# Designing a minibinder against a Bacillales NAD(P)-binding protein

The target is an NAD(P)-binding domain-containing protein from Bacillales, and the sequence shown may be just one domain of it.

Target sequence: MKVIVIGANGDVGEHVIRKLADRKHEALAVAANENQIEDLVKLGAAQAIVYDEEKLIPYLQASDAVIYLTGVNPKKHTGKTVMVDHQSISDIIQLAQKSNVRRFVMMSAVKAEESETDPSRKIAAKDLPEDMLKAANLVYTVIRIGQLTDNPGNGTITLSEKIHNRKAEISREDAAEVLVESLDKEAVFHSTIEAASGDTPISKALSQF

The site is largely helical. One stretch runs from target G79 to Q94 and another from P119 to A135, with K126 and D127 in a loop. Hydrophobic side chains such as M83, I123, L128 and M132 lie among charged ones such as D91, K122 and D131. The binder is a 64-residue miniprotein that meets this surface with helices 1 and 2.

Starting binder: SSRESQIRFLQAFLEAFKNNPDSDPEYWRESLEAILEYYEEQGGLEDYKEEIRRQFEEIAKEKQ

Computed backbone of the complex, before any changes:
């Protein structure tokens, strides 16, 4: 597959690029800064670019799928940062709908309880990007991942519609594997799923959802 | 360009609400008001807020 990876310069993104290359997928890595491009190509990206909406249009027209990784931890962001992220993903969803891309995989996060009166934190507690993707004419999967760790990946997870432990963890490597493996798993098409550390092989968990 | 991005996002939000057949108007209205409250604190969109609210309620009415 030809896969656009937005937010490829992050810790999960680097694992996603490597795993796509290992599976002989053609990855376009989209990064925040030009100084990250050479490293992403060394990791196995077929191409890497700095995020630019106009430059993305021809790639979206030539690609099979998007993996969107610039989801953010709501507890660490100000309202300005959260709304900029929401506007950016809304723009990407609109561009993808107008292109030949059909498959759209979004990394999100397992969220804790909300009890905020601050407008920026109220917005961060909402699932607006997920809601907008669900309404789009795309074959989407929203993957809410647990708290990321640097533990070695072991290829096993817990997967469900909702994980009771809202502080459950997952390695960055296993999170990346869930994102990549979900691309062709019809059982998770048009689904919101939650993934954390567990005992089920990733491919099996996604196939049996 | 900030104003332009905000208007573009609000229009995309309304379109998402319109296109979602199982959308709960109360849930989406709460989301809209959170967005507008945030933009108001940034000092923008005063005249546009009433137009967006009006368009939202037209869509909500058509879904009933």
């Amino acid at each position: 597959m030809k896969v656009i990876v937005i937010g490829a310069n992050g810790d999960v993104g680097e694992h996603v690029i490597r795993k796509l290359a290992d599976r002989k997928h053609e990855a376009l890595a989209v990064a925040a800064n030009e100084n990250q491009i050479e490293d992403l190509v060394k990791l196995g990206a077929a191409q890497a670019i700095v995020y630019d909406e106009e430059k993305l249009i021809p790639y979206l027209q030539a690609s099979d799928a998007v993996i969107y990784l610039t989801g953010v931890n709501p507890k660490k962001h100000t309202g300005k940062t959260v709304m900029v992220d929401h506007q950016s993903i809304s723009d990407i969803i609109q561009l993808a709908q107008k292109s030949n891309v059909r498959r759209f995989v979004m990394m999100s996060a397992v969220k804790a309880e909300e009890s905020e009166t601050d407008p920026s934190r109220k917005i961060a507690a909402k699932d607006l990007p997920e809601d907008m993707l669900k309404a789009a004419n795309l074959v989407y999967t929203v993957i809410r991942i647990g708290q990321l760790t640097d533990n070695p990946g072991n290829g096993t997870i817990t997967l469900s519609e909702k994980i009771h432990n809202r502080k459950a963890e997952i390695s960055r490597e296993d999170a990346a594997e869930v994102l990549v493996e979900s691309l062709d798993k019809e059982a998770v098409f048009h689904s919101t799923i939650e993934a954390a550390s567990g005992d089920t092989p990733i491919s099996k968990a996604l196939s049996q959802f | 360009s900030s104003r332009e991005s905000q208007i573009r996002f609000l229009q995309a939000f309304l379109e998402a609400f319109k296109n979602n057949p199982d959308s709960d108007p109360e849930y989406w209205r709460e989301s809209l008001e959170a967005i507008l409250e945030y933009y108001e604190e940034q000092g923008g969109l005063e005249d546009y807020k009433e137009e967006i609210r009006r368009q939202f309620e037209e869509i909500a009415k058509e879904k009933q």

Every structure and outcome here is computed, reflecting how a structure prediction model judges the interface, and none is measured. Each candidate makes one or more replacements in the parent, the best design so far, and is compared with it.

## 1. Y38R

What happens when arginine takes the place of the binder's tyrosine in helix 2, as in Y38R?

Result: The candidate ranks worse, and the parent stays.

Y38 lies against target G79, K80, M83, S120 and I123 and hydrogen-bonds to the backbone of G79 and K80. R38 keeps only the packing with K80 and M83. Elsewhere, new backbone hydrogen bonds appear, but binder I35 leaves target L128 and binder E37 loses its salt bridge to target K122. A flexible, charged chain probably fills this spot less well than a ring.

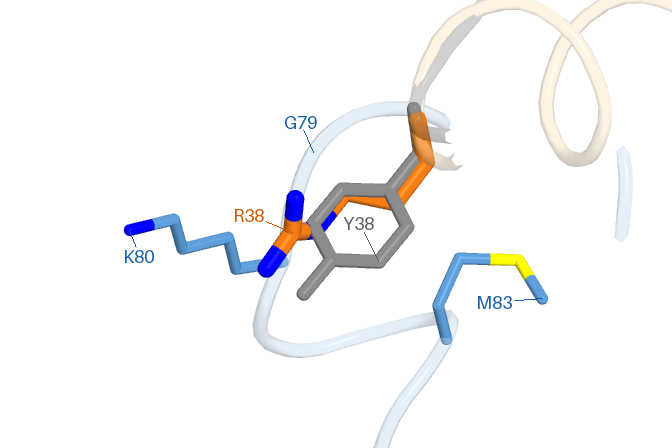
Y38R near target G79, K80 and M83, with the old binder laid onto the new pose, the old side chain gray, the new one orange and target residues blue. These views use one predicted model apiece and draw its polar contacts as dashes; a bond that most other predictions lack is treated as absent in the text.

## 2. F9N, F13W and S31Y

How does the binder respond to F9N and F13W in helix 1, together with S31Y in helix 2?

Result: This is a large predicted loss, so none is kept.

In the parent, F9 rests on target M83, H86, Q87, S90 and M132, F13 touches target L128, and S31 grazes target K126. The candidate cannot be placed reliably on the target. Trading a broad ring for a small amide could be responsible, but so could crowding from the two enlarged side chains.

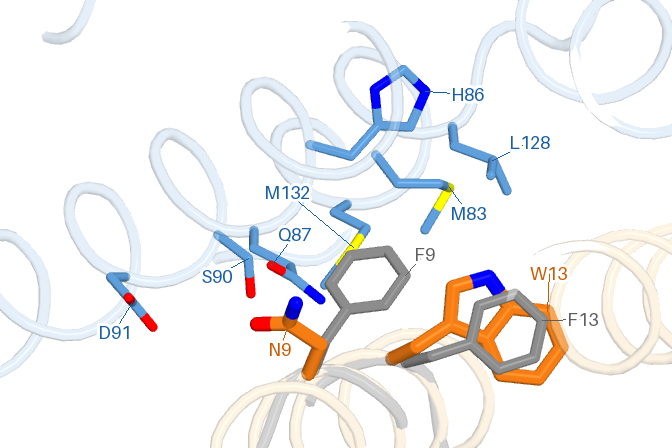
F9N and F13W laid onto the parent's pose, near target M83, H86, Q87, L128 and M132.

## 3. A16V, Y27F and E37Y

What follows from A16V in helix 1 with Y27F and E37Y in helix 2?

Result: The candidate ranks far worse and is set aside.

Binder A16 touches target M132, Y27 hydrogen-bonds to target D131, and E37 pairs with target K122 beside P119. The replacements add bulk at the first site and remove the hydroxyl and the charge at the others. No trustworthy pose emerges, and their effects cannot be separated.

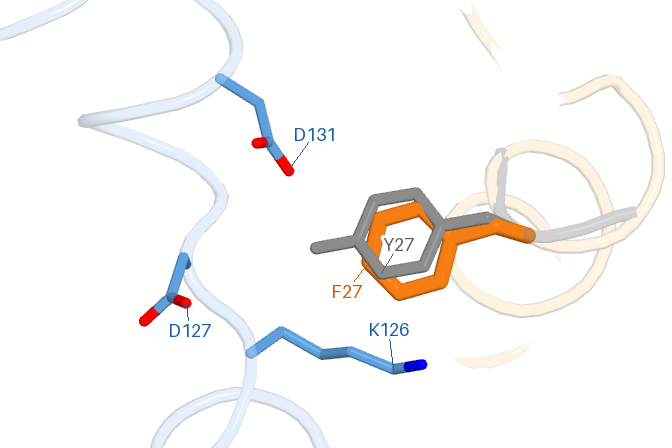
Y27F laid onto the parent's pose, near target K126, D127 and D131.

## 4. I35L

Does it matter where a side chain branches, as I35L in helix 2 asks?

Result: The replacement is predicted to be very harmful, and I35 stays.

Binder I35 sits against target L128, which L35 only brushes. Binder Y27 and S31 gain hydrogen bonds to the backbone of target A124, hinting at a shifted fit. The two side chains are equal in size and similarly hydrophobic, so shape is the likely issue.

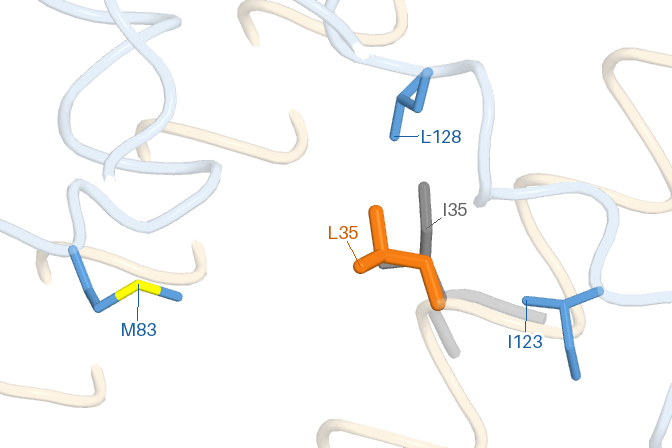
I35L with target M83, I123 and L128.

## 5. R8H

What does R8H, in helix 1, do to the design?

Result: It brings a large predicted loss, leaving the parent in place.

Binder R8 forms a salt bridge with target D91. With histidine, the complex has no dependable pose. Histidine is shorter and mostly neutral, which suggests that this position needs arginine's reach, its charge or both.

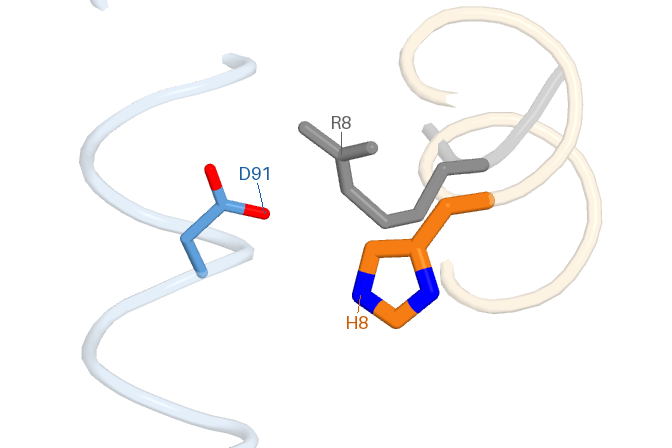
R8H with target D91.

## 6. I7R, E41M and Q42E

How does I7R in helix 1 fare alongside E41M and Q42E in helix 2?

Result: The candidate ranks better and becomes the parent, carrying all three forward.

Binder position 7 has no consistent target contact before or after. M41 lies on target P119 as E41 did, and may suit that nonpolar ring better. E42 just reaches target K80, where Q42 had no stable contact, so its negative charge may help. Packing also appears between binder F13 and target M132, I35 and target I123, and Y38 and target P119. No single replacement can take the credit.

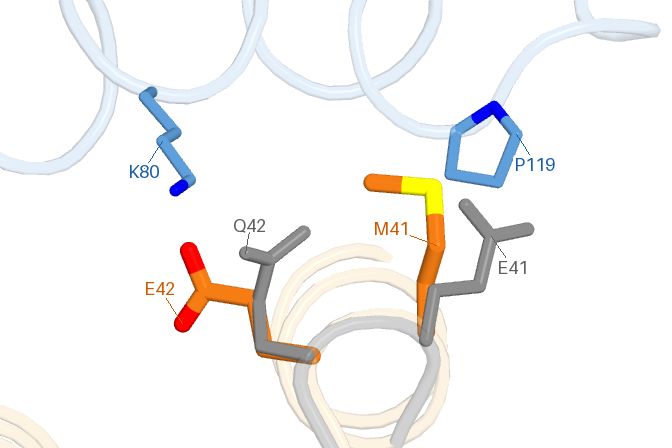
E41M and Q42E with target K80 and P119.

## 7. F9R

What is the effect of exchanging a ring for a charge in helix 1 with F9R?

Result: The candidate ranks far worse, so F9 remains.

In this parent, F9 covers target M83, H86, Q87 and S90. With arginine, the prediction finds no convincing placement for the binder. Although several of these neighbors are polar, the patch seems to prefer a flat hydrophobic face to a charged group.

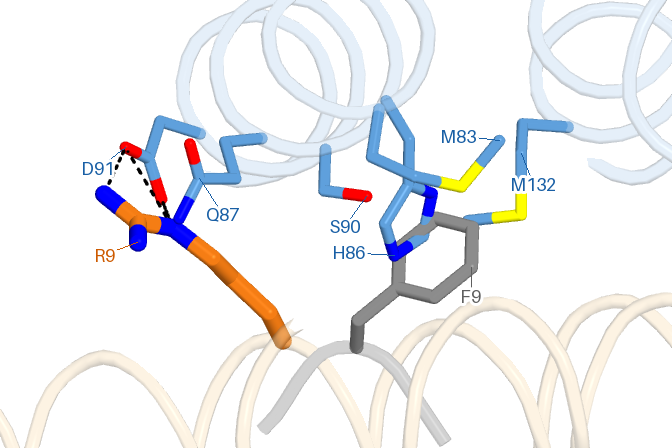
F9R with target M83, H86, Q87, S90, D91 and M132.

## 8. S31N and Y38F

What comes of pairing S31N with Y38F in helix 2?

Result: The pair gives a predicted gain, and both enter the new parent.

Binder S31 only skims target K126 and L128. N31 settles against both and hydrogen-bonds to target K126 and D131, as suits an amide that can both accept and donate. F38 gives up tyrosine's backbone hydrogen bonds but keeps a ring against target G79, K80, M83, S120 and I123. Binder F13 loses packing with target L128 and M132, and I35 with target I123. The new bonds from N31 may outweigh these losses, though neither replacement is tested alone.

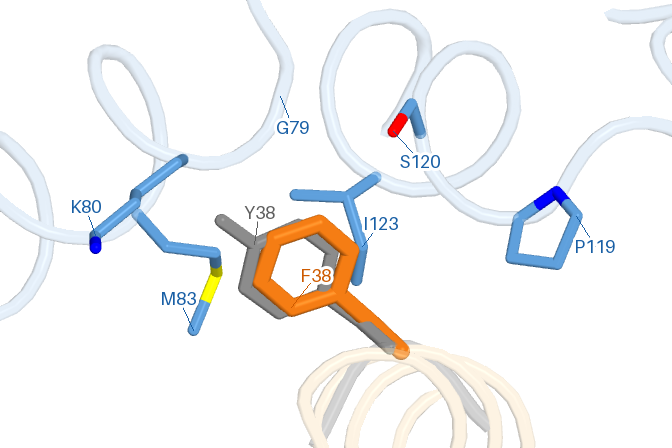
Y38F with target G79, K80, M83, P119, S120 and I123.

## 9. N20A

What difference does N20A make in the binder's loop after helix 1?

Result: It is predicted to be helpful, and A20 is carried forward.

Both asparagine and alanine make only glancing contact with target A135, and no other contact changes. The contacts do not explain this gain.

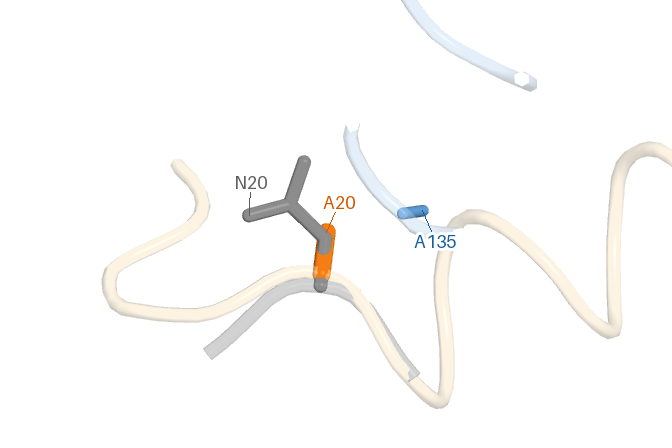
N20A with target A135.

## 10. F9L

How does an aliphatic side chain do in helix 1, with F9L?

Result: The candidate ranks worse and is not adopted.

Binder F9 spans target M83, H86, Q87, S90 and M132, whereas L9 holds only Q87 and M132. Hydrophobicity alone appears insufficient, since leucine covers less of the patch than the ring does.

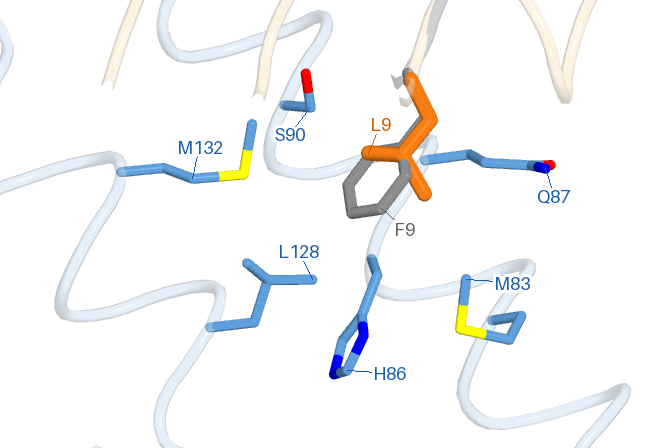
F9L with target M83, H86, Q87, S90, L128 and M132.

## 11. S5R

What does a longer side chain early in helix 1 do, with S5R?

Result: The candidate ranks about the same, so the parent keeps S5.

Binder S5 hardly reaches target Q87, while R5 lies against it. The added contact brings no clear predicted benefit, perhaps because a flexible side chain at the rim contributes little.

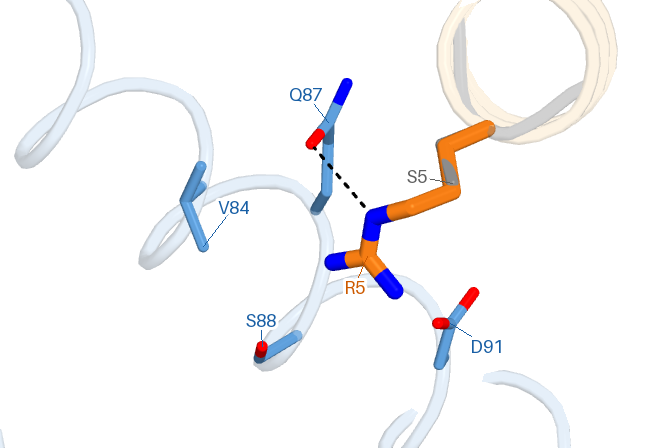
S5R with target V84, Q87, S88 and D91.

## 12. A12V and F38Y

What happens with A12V in helix 1 and F38Y in helix 2?

Result: Together they are predicted to be very harmful, and both are dropped.

Binder A12 lightly touches target S90, Q94 and M132, and V12 presses on Q94 and M132. Y38 keeps the ring's contacts and adds a hydrogen bond to the backbone of target K80. These contacts do not account for the loss. Earlier parents carried Y38, so suspicion leans toward valine, which is bulkier than alanine and less suited to helices, but its effect is not isolated.

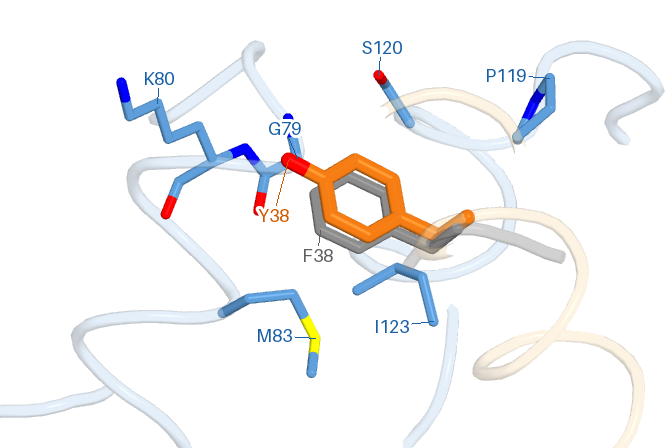
F38Y with target G79, K80, M83, P119, S120 and I123.

## 13. S5R, F13V and A34L

How does S5R behave when joined by F13V in helix 1 and A34L in helix 2?

Result: The set is predicted to be harmless but no improvement, and the parent stands.

Binder R5 now touches target Q87, hydrogen-bonds to S88 and forms a salt bridge with D91. V13 rests on target M132, which F13 only grazed, and L34 meets target K122 where A34 met K126. Binder R8 gains a salt bridge to target E53, and W28 reaches target L128. However, binder N31 loses its hydrogen bond to K126, I35 its packing on L128 and E37 its salt bridge to K122. Gains and losses plausibly cancel.

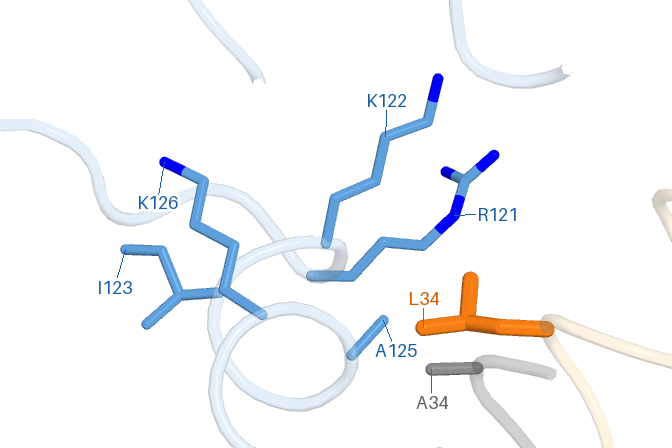
A34L with target R121, K122, I123, A125 and K126.

## 14. F13L, W28S and N31Q

What is the outcome of F13L in helix 1 with W28S and N31Q in helix 2?

Result: The candidate ranks far worse, and nothing is retained.

In the parent, F13 brushes target L128 and M132, W28 lies on target D131, and N31 bonds to target K126 and D131. The candidate's position on the target is uncertain. Removing two rings may weaken the binder's own packing, and glutamine may overshoot asparagine's partners, but neither idea is tested separately.

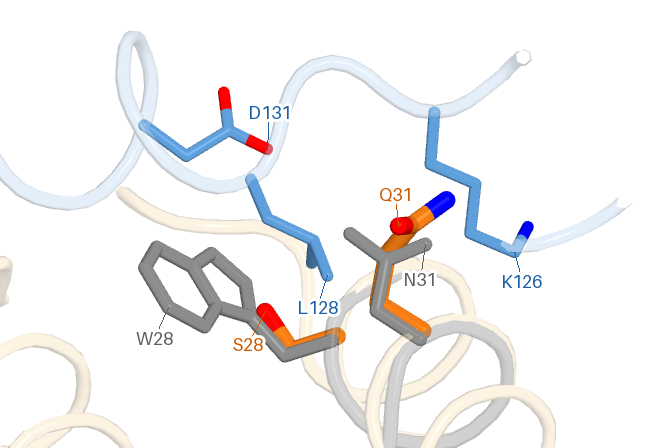
N31Q and W28S laid onto the parent's pose, near target K126, L128 and D131.

## 15. F9Y and N19E

How do F9Y and N19E, both in helix 1, compare with the parent?

Result: They bring a predicted loss and are left behind.

Binder Y9 touches the same target residues as F9, and E19, like N19, only grazes target A135. Binder F13 gains packing on target L128, while N31 loses its hydrogen bond to target K126. That lost bond or a poorly accommodated hydroxyl could matter, though the new charge may also contribute.

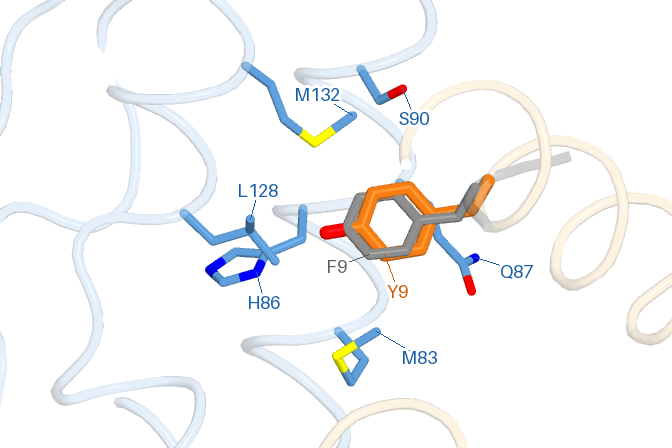
F9Y with target M83, H86, Q87, S90, L128 and M132.

## 16. E30Y, N31R and Y39H

What do E30Y, N31R and Y39H do together in helix 2?

Result: The predicted loss is large, so the parent is unchanged.

Binder E30 lies at the edge of target K126, N31 bonds to target K126 and D131, and Y39 rests on target M83 while hydrogen-bonding to Q87. The candidate yields no reliable complex. Removing an acid and adding a base beside K126 could be unfavorable, and histidine may fall short of Q87, but the cause is unresolved.

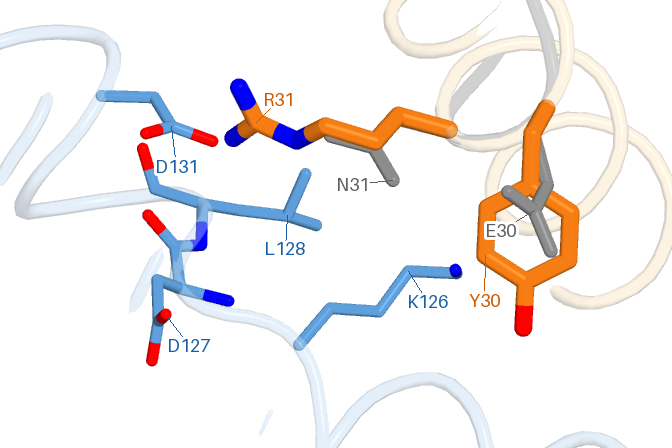
N31R and E30Y laid onto the parent's pose, near target K126, D127, L128 and D131.

## 17. F9I and F38M

What happens when F9I in helix 1 is combined with F38M in helix 2?

Result: The candidate ranks far worse, and both phenylalanines stay.

In the parent, F9 and F38 each contact target M83 and a spread of residues around it. Without them, no credible pose is found. This fits a need for broad aromatic surfaces, although the cost cannot be divided between the two positions.

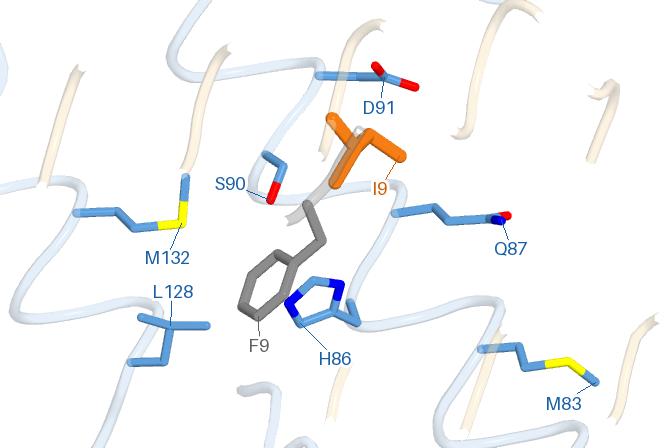
F9I with target M83, H86, Q87, S90, L128 and M132.

## The best design

The best design is candidate 9, which carries I7R, N20A, S31N, Y38F, E41M and Q42E. It ranks far better than the starting binder, and its interface is predicted with confidence.

Final binder: SSRESQRRFLQAFLEAFKNAPDSDPEYWRENLEAILEFYEMEGGLEDYKEEIRRQFEEIAKEKQ

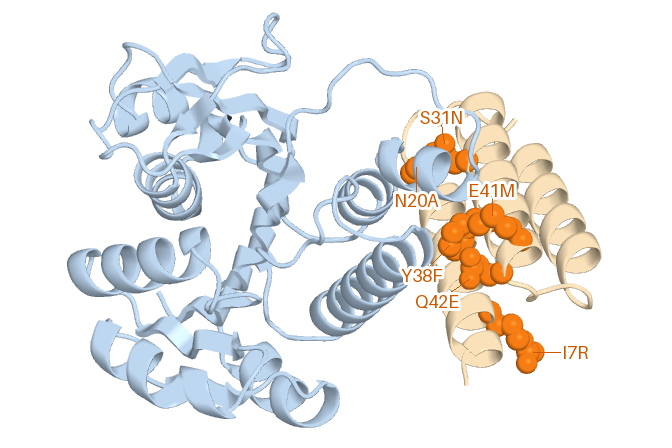
The whole final complex, with the target pale blue, the binder pale orange and side chains that differ from the start as orange spheres.

## What this target wants from a binder

The predictions favor two aromatic rings around target M83. Binder position 9 does best as phenylalanine, reaching across target H86, Q87, S90 and M132. Position 38 favors a ring against target G79, K80, S120 and I123, and its hydroxyl appears dispensable. Position 35 prefers isoleucine to leucine against target L128.

Around this core, the predictions favor arginine at binder position 8, opposite target D91. The best design also has N31 bonding to target K126 and D131, Y27 and W28 at target D131, E37 paired with target K122, Y39 bonding to target Q87, and M41 on target P119. Support for these is less direct, because they change only in groups. Alanine is favored over asparagine at position 20, for reasons the contacts leave open.

The predictions argue against arginine at binder positions 9 and 38, leucine at 9 and 35, and histidine at 8, and suggest caution about enlarging A12. Extra rim contacts, such as those from R5, bring no predicted gain here, so preserving the shape of the core and its polar partners comes first.